A methionine sits on a loop of our target, a universal stress protein from Lactobacillaceae. That loop, a helix and a strand bearing a phenylalanine form the main site for an 88-residue helical minibinder. Every structure and outcome here is computed by a prediction model, with nothing measured at the bench.

Target: MMNYQSVLVPLDTSQLAELALAKAVAVAERNNAHLDLLSVIDTHQSNYYGGLMSGDLVNKLVDDATQYLAELSDQVKQTSQLTNIETHIRFGNPKSVIGIEFPHDHQTDLIMMGATGMNAWERALTGSVTDFVTKNSPADVLVVRTDLDNEPTEKALTSPYRTSE

Starting binder: MKYSNDQLQDMFINSMKKSKKLKEEDISEEEFTEKLFEIFDLEVAKFFLRLFKKDENKEALEKEIELLEKLAEKSPEFKEMYDEVMKE

This is the structural model for those sequences.
């Protein structure tokens, strides 16, 4: 059994990322590890509007991510024994932030993430962020593809969490 | 030596939340602009200009041009920082 101390779960509102969170909670409980929930606001997307200092869109993205992570964190605390959990919002390239920067700054030793995210078109493929992270991160990476019973599934996966998004 | 990347990210998010609350107040555009200098540390502004420039998100910066020009007119320190970042 591995003894991880700091587990990172990147979240993008996808069902598979939220399943990865549920599995990460079990890992963190077993290891008495710290759990970091991370939402990355992608500065590489052309749909980014609003100012660095005064923008309404950037504020809405921050508010939405804040609410999303708070809802997940509260549910984790209500449905498990884990209390050592923090939420984070970061701006940047999701590949670099998740795979390199955040793990370096927080001494992440395990990243648990879904095989695909919101932008994936096929469930059998690994998403571009996940692919980059598995190839380039100094942390161990667990890519989640299965349901909460660890069974492969051809049917739609369902998040164990409820969110307003 | 001043701030880590992690600290700058947290400071930026907090500054954005303060800016949103300030924008909801019934104050003049001049007052809003002046208070932005109180809300955003110059190092935080510098970090995020570099981040958006490095990620080639020109459209986001262009949409900010009018505000950035107003800030540069009011603050020689801001103008010097902006010119430095944009030359990189």
């Amino acid at each position: 059994m591995m003894n991880y101390q700091s587990v990172l779960v990147p979240l993008d509102t996808s069902q598979l990322a939220e399943l990865a969170l549920a599995k990460a909670v079990a890992v963190a409980e077993r290891n008495n590890a710290h759990l970091d929930l991370l939402s990355v606001i992608d500065t590489h997307q052309s749909n980014y509007y609003g100012g660095l200092m005064s923008g309404d869109l950037v504020n809405k993205l921050v508010d939405d991510a804040t609410q999303y992570l708070a809802e997940l964190s509260d549910q984790v605390k209500q449905t498990s024994q884990l209390t050592n959990i923090e939420t984070h919002i970061r701006f940047g390239n999701p590949k670099s932030v998740i795979g390199i920067e955040f793990p370096h700054d927080h001494q992440t030793d395990l990243i648990m993430m879904g095989a695909t995210g919101m932008n994936a078109w096929e469930r059998a493929l690994t998403g571009s962020v996940t692919d980059f992270v598995t190839k380039n991160s100094p942390a161990d990476v667990l890519v989640v593809r299965t349901d909460l019973d660890n069974e492969p599934t051809e049917k739609a996966l369902t998040s164990p969490y409820r969110t307003s998004e | 030596m001043k701030y880590s990347n992690d600290q700058l990210q947290d400071m930026f998010i907090n500054s954005m939340k303060k800016s949103k609350k300030l924008k909801e107040e019934d104050i003049s555009e001049e007052e809003f602009t002046e208070k932005l200098f109180e809300i955003f540390d110059l190092e935080v502004a510098k970090f995020f200009l570099r981040l958006f420039k490095k990620d080639e998100n020109k459209e986001a910066l262009e949409k900010e041009i009018e505000l950035l020009e107003k800030l540069a007119e009011k603050s020689p320190e801001f103008k010097e920082m902006y010119d430095e970042v944009m030359k990189e």

At the outset, the binder's first helix runs from the target's R90 and F91 to that loop methionine, M53. Each variant is built on the running best and compared with it.

## Variant 1

Is predicted binding lost with D6A and D55A?

Result: Yes, it declines sharply. Binder D6, in helix 1, forms a salt bridge with target R90 and a hydrogen bond with H106. Binder D55, in helix 3, hydrogen-bonds to target T43. Alanine can make none of these bonds, and no reliable pose emerges. The starting design stays.

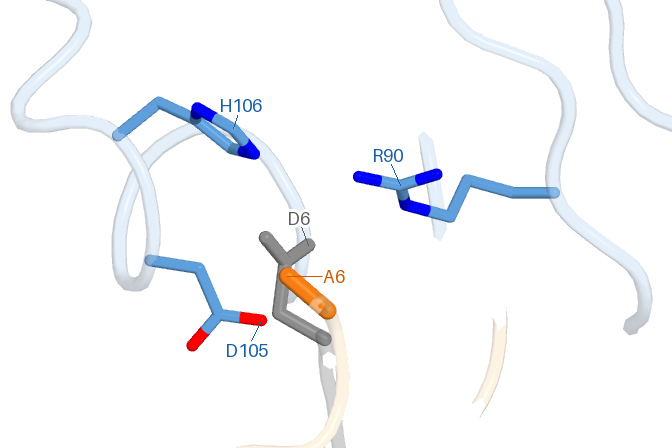
D6A beside target R90, D105 and H106, with the old side chain gray, the new one orange and the target's residues blue. These views use one predicted model apiece and draw its polar contacts as dashes; a bond that most other predictions lack is treated as absent in the text.

## Variant 2

What are M16I and F78V likely to do to binding?

Result: Likely enhance it greatly. In helix 1, M16 lies against target L52, M53 and V58, whereas I16 meets V58, N59, V62 and F91. In helix 5, V78 gives up phenylalanine's contact with target M53. Binder F37 now reaches that methionine, and binder K17 reaches target V62 and T66. Branched isoleucine may seat helix 1 better on the target's helix, though neither edit is tested alone. Both carry forward.

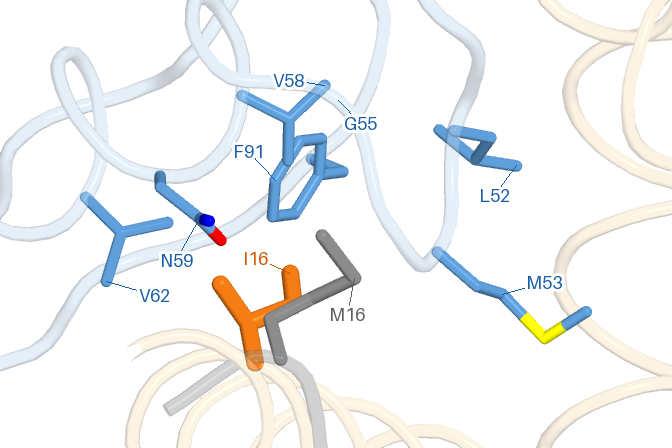
M16I among target L52, M53, V58, N59, V62 and F91.

## Variant 3

How would you characterise the effect of D6L and D55N?

Result: Unfavourable: predicted binding suffers badly. Leucine cannot pair with target R90, while asparagine could still hydrogen-bond to target T43 but lacks aspartate's charge. The placement becomes uncertain, perhaps because one or both charges matter.

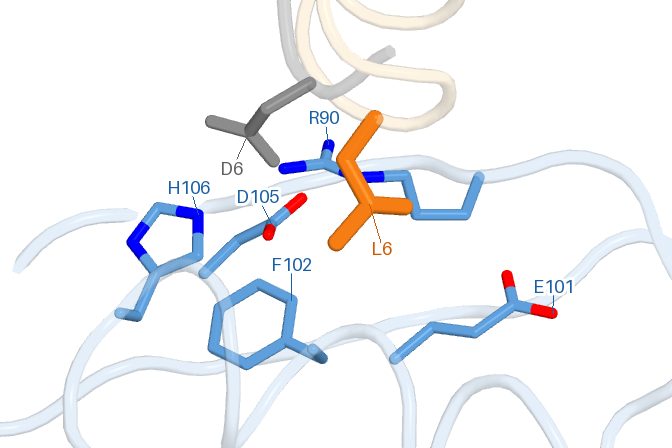
D6L near target R90, D105 and H106.

## Variant 4

Should the F12L, L51F variant bind worse than the running best?

Result: Yes, far worse in the model. In helix 1, L12 keeps target F91 but loses L52. In helix 3, F51 keeps target T43 and F91 and adds G92. The binder shifts, shedding contacts with target M53, S54 and V58. Moving bulk across the interface apparently upsets the fit.

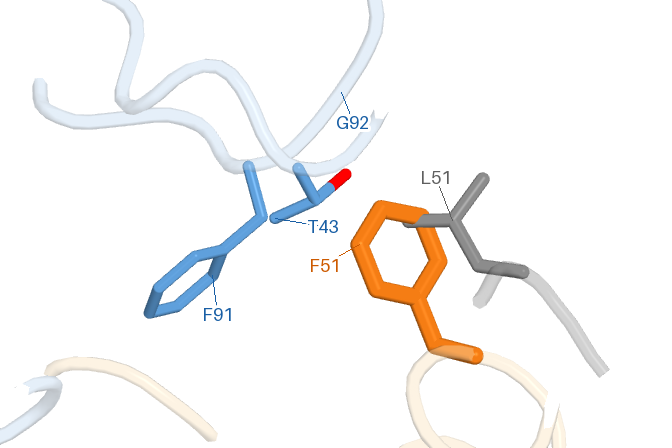
L51F beside target T43, F91 and G92.

## Variant 5

Do Q9G and E64K cost predicted binding?

Result: Yes, a great deal. Binder Q9 rests on target R90 and F91, hydrogen-bonding to the latter's backbone. Binder E64, in helix 4, hydrogen-bonds to the backbone of target L52, M53 and S54. Neither replacement holds a stable contact, and the binder docks differently. Backbone NH groups plausibly suit a carboxylate better than a lysine.

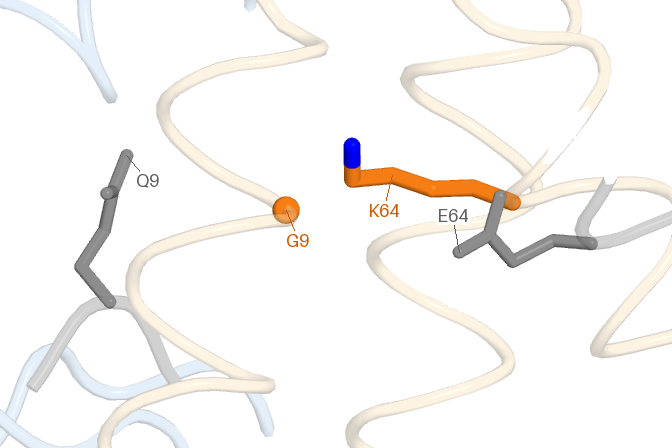
E64K and Q9G, with the old binder laid onto the new pose and no target residue near enough to draw.

## Variant 6

What are L36V and F52A likely to do?

Result: Likely diminish binding severely. Binder L36, in helix 2, covers target M53 and S54, and binder F52, in helix 3, nestles among target T43, Y48, L52 and F91. Smaller side chains probably leave hollows, and the model finds no convincing complex.

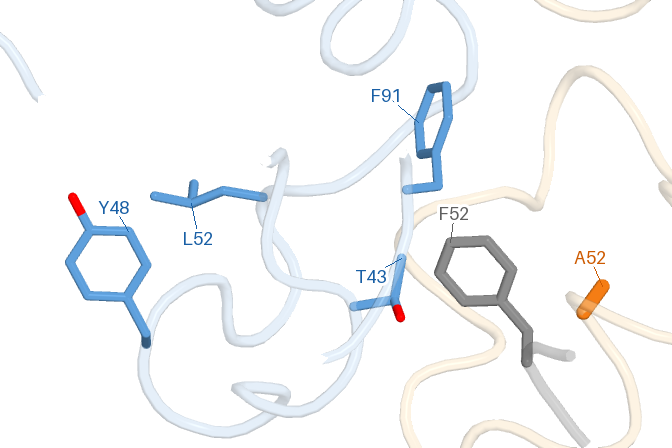
F52A among target T43, Y48, L52 and F91.

## Variant 7

What effect would you expect from I16F and E64Y?

Result: A very unfavourable one for predicted binding, with no dependable pose. Phenylalanine may crowd target V58 and V62 where isoleucine fits, and tyrosine removes the carboxylate that holds the target's loop.

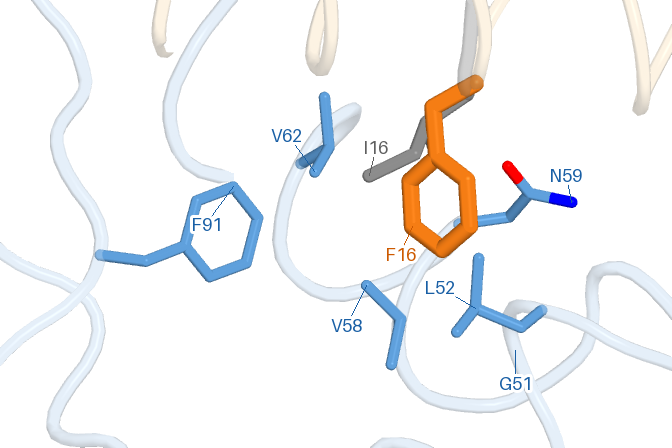
I16F near target V58, N59, V62 and F91.

## Variant 8

Should D6T with N57W bind worse than the running best?

Result: Yes, it is predicted to bind much worse. Threonine cannot form the salt bridge to target R90. Binder N57, in a loop, hydrogen-bonds to the backbone of target T43 and Q45, an arrangement bulky tryptophan is unlikely to copy. The docking is left unresolved.

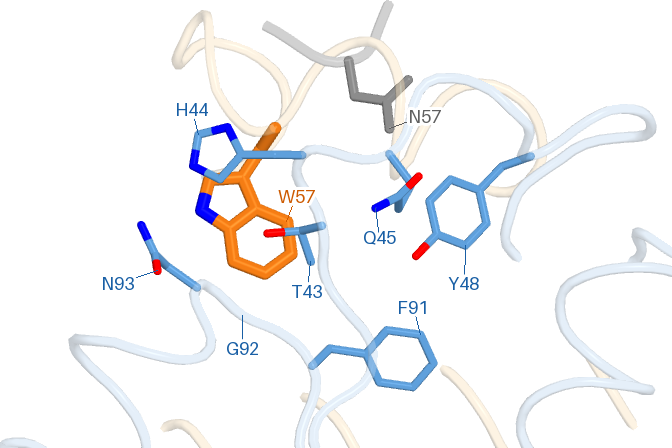
N57W near target T43, H44 and Q45, laid onto the earlier pose.

## Variant 9

Is binding lost with F48W and F52S?

Result: Yes, modelled binding falls steeply, and no trustworthy pose remains. Both binder phenylalanines press on target F91 from helix 3. Tryptophan may be too large, while serine, like alanine before it, would leave the space at binder position 52 unfilled.

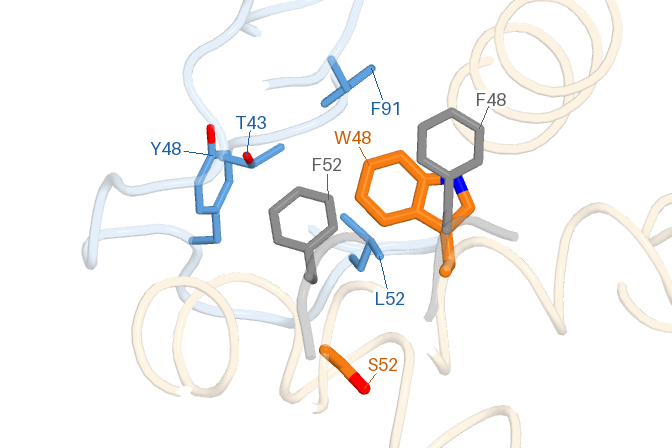
F52S and F48W near target T43, Y48, L52 and F91, laid onto the earlier pose.

## Variant 10

What are D6E and F32M likely to do to binding?

Result: Likely weaken it greatly. Glutamate keeps the charge facing target R90 but is longer, and flexible methionine replaces a helix 2 ring resting on target S54. Both edits look mild, yet the model cannot place the binder with confidence.

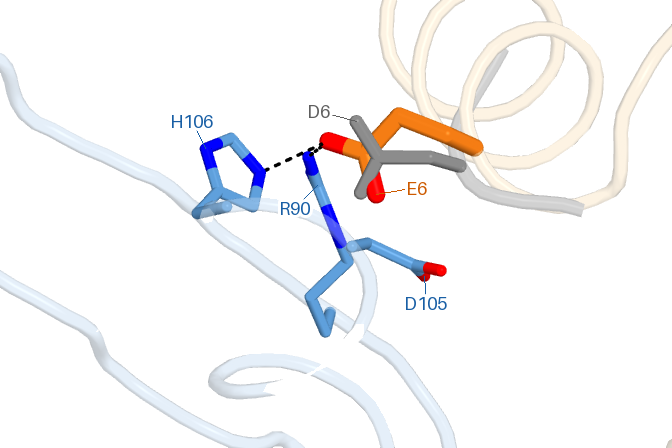
D6E beside target R90, D105 and H106.

## Variant 11

How would you characterise D6E paired with E59P?

Result: Strongly unfavourable for predicted binding. Binder E6 retains the bonds to target R90 and H106, and P59 loses only a glancing contact with target S46. Elsewhere, binder D55 loses its hydrogen bond to target T43, and packing on target Y48 and F91 thins. Proline may distort helix 4, but D6E appears in the previous variant too and could contribute.

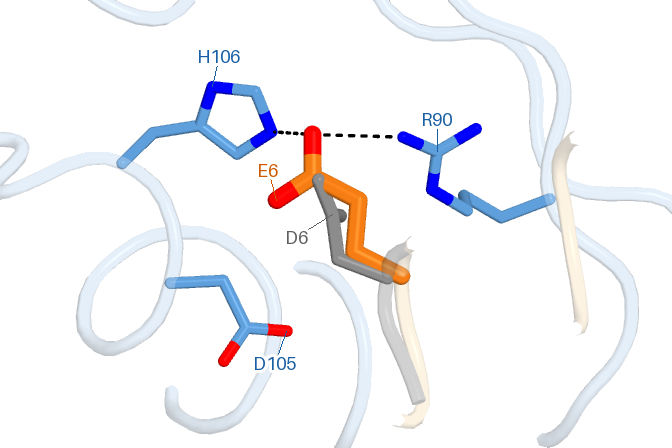
D6E with target R90, D105 and H106.

## Variant 12

Should the F12I, E64A variant bind worse than the running best?

Result: Yes, far worse by prediction, with no settled pose. Isoleucine lacks the ring that spans target L52 and F91, and alanine's side chain cannot hydrogen-bond to the target's loop. Either loss could be responsible.

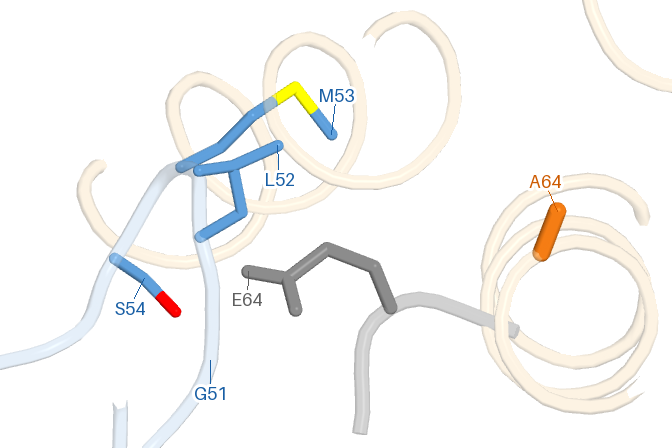
E64A beside target G51, L52, M53 and S54, laid onto the earlier pose.

## Variant 13

Is predicted binding lost with A60F and E64A?

Result: Yes, it drops heavily. Binder A60, in helix 4, sits against target Y48, where a ring may not fit. The carboxylate at binder position 64 is also missing again, so we cannot separate the causes. No credible complex emerges.

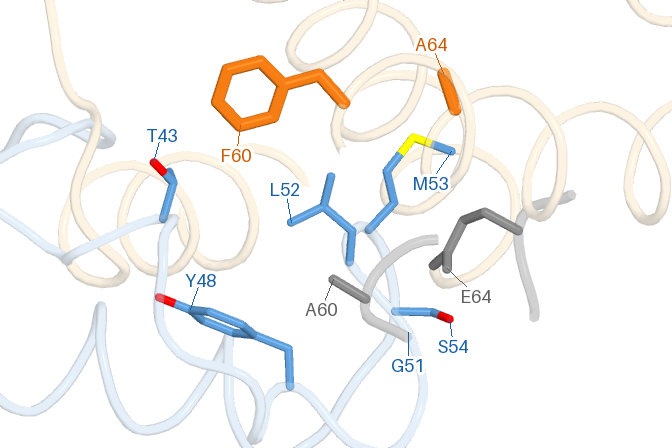
E64A and A60F near target Y48 and G51 to S54, laid onto the earlier pose.

## Variant 14

What would L36G and F48H likely do?

Result: Likely reduce binding sharply. Glycine strips cover from target M53 and S54 and may loosen helix 2. Histidine offers target F91 a smaller, more polar ring. The binder's position becomes uncertain.

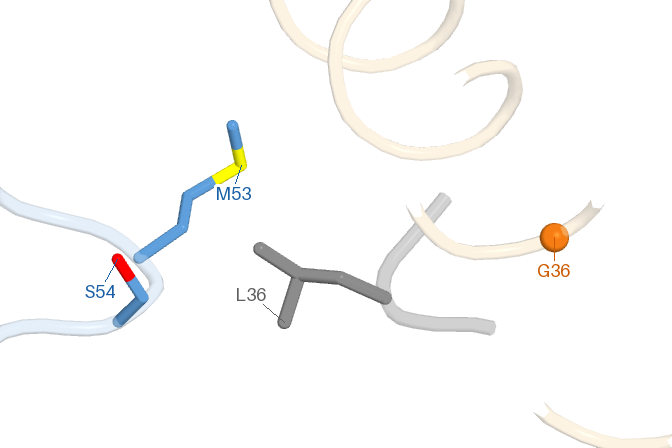
L36G beside target M53 and S54, laid onto the earlier pose.

## Variant 15

How would you characterise the effect of K20E and E64D?

Result: Favourable: predicted binding improves. Binder D64 keeps the backbone hydrogen bonds to target L52, M53 and S54 and adds one to the S54 side chain. In helix 1, K20E trades a salt bridge with target D63 for a like-charge pairing. Binder F12 gains target M53, while binder K23 moves its backbone bond from target S54 to M53 and loses its salt bridge to D56. A snugger hold on the loop may outweigh the electrostatic costs, but neither edit is isolated. Both carry forward.

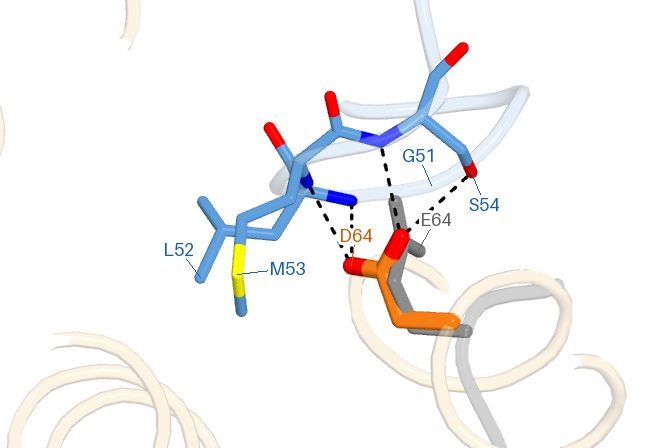
E64D beside target G51, L52, M53 and S54.

## Variant 16

Should K23E with K63M bind worse than the running best?

Result: Yes, it is expected to bind far worse, and it finds no reliable pose. Binder K23, in helix 1, hydrogen-bonds to the backbone of target M53 and G55. Glutamate cannot donate such bonds and may be repelled by target D56. Binder K63 only grazes the loop, so K23E is the likelier cause.

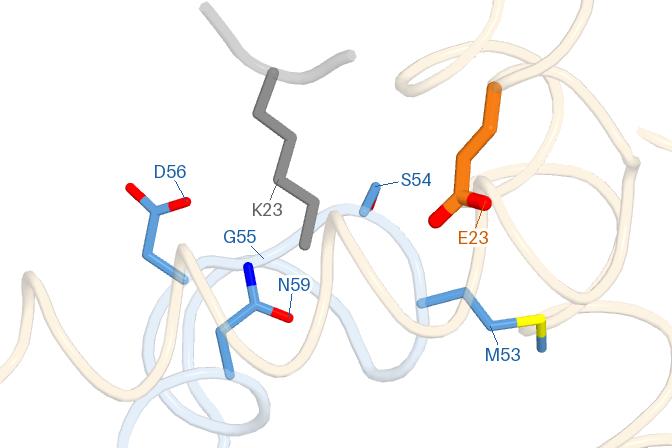
K23E near target M53, S54, G55 and D56, laid onto the earlier pose.

## Variant 17

Is binding lost with F40H and A60Q?

Result: Yes, predicted binding declines greatly. In helix 2, H40 loses phenylalanine's contact with target M53. Binder Q60 merely brushes target Y49 and G51, giving up alanine's packing on Y48 and its backbone hydrogen bond with L52. Binder F12 and K23 also lose their hold on target M53. Polarity at one position and bulk at the other may unseat the loop.

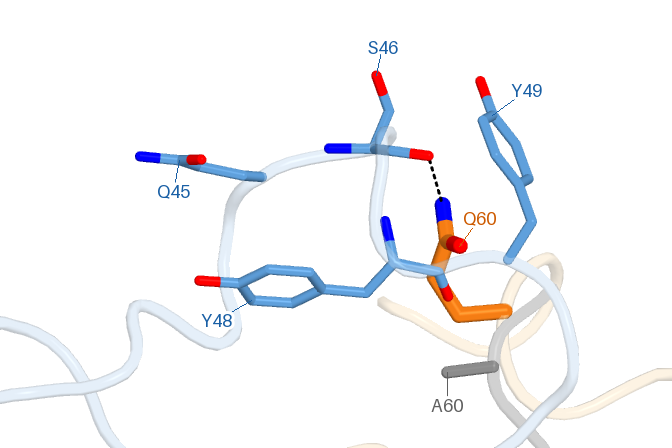
A60Q near target Q45, S46, Y48 and Y49.

## What this target wants

The best design is variant 15, carrying M16I, F78V, K20E and E64D. Its modelled interface is confident, and it is predicted to bind far better than the start.

Final binder: MKYSNDQLQDMFINSIKKSEKLKEEDISEEEFTEKLFEIFDLEVAKFFLRLFKKDENKEALEKDIELLEKLAEKSPEVKEMYDEVMKE

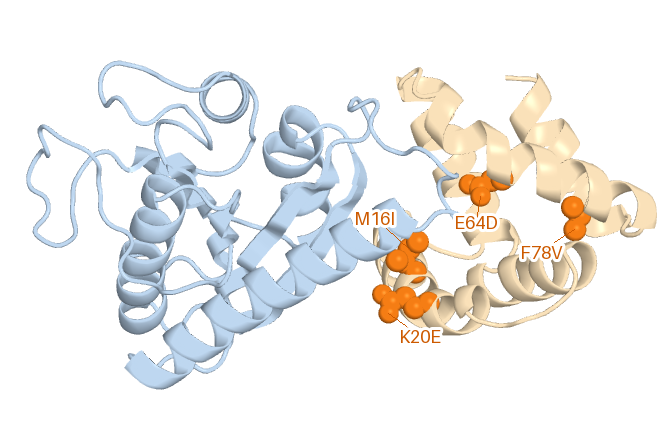
The final complex, with the target pale blue, the binder pale orange and side chains that differ from the start as orange spheres.

Because the edits come in pairs, advice on any single position is an inference. The predictions favour hydrophobic enclosure of two target residues: M53, by binder F12, L36, F37 and F40, and F91, by binder F12, I13, F48, L51 and F52. Isoleucine at binder position 16 suits the target's helix at V58 and V62.

They also favour well-placed polar groups. The target's loop from L52 to G55 takes an acid at binder position 64, aspartate in the best design, along with lysine at 23 and a small alanine at 60. Binder D6 and Q9 hold the region around target R90, while binder D55 and N57 hold the stretch around target T43.

The predictions argue against shrinking the hydrophobic side chains at binder positions 12, 36 and 52, putting histidine at 40 or 48, adding bulk at 16, 48, 51, 57 or 60, placing proline in helix 4, and removing or reversing the charges that grip the target's loop.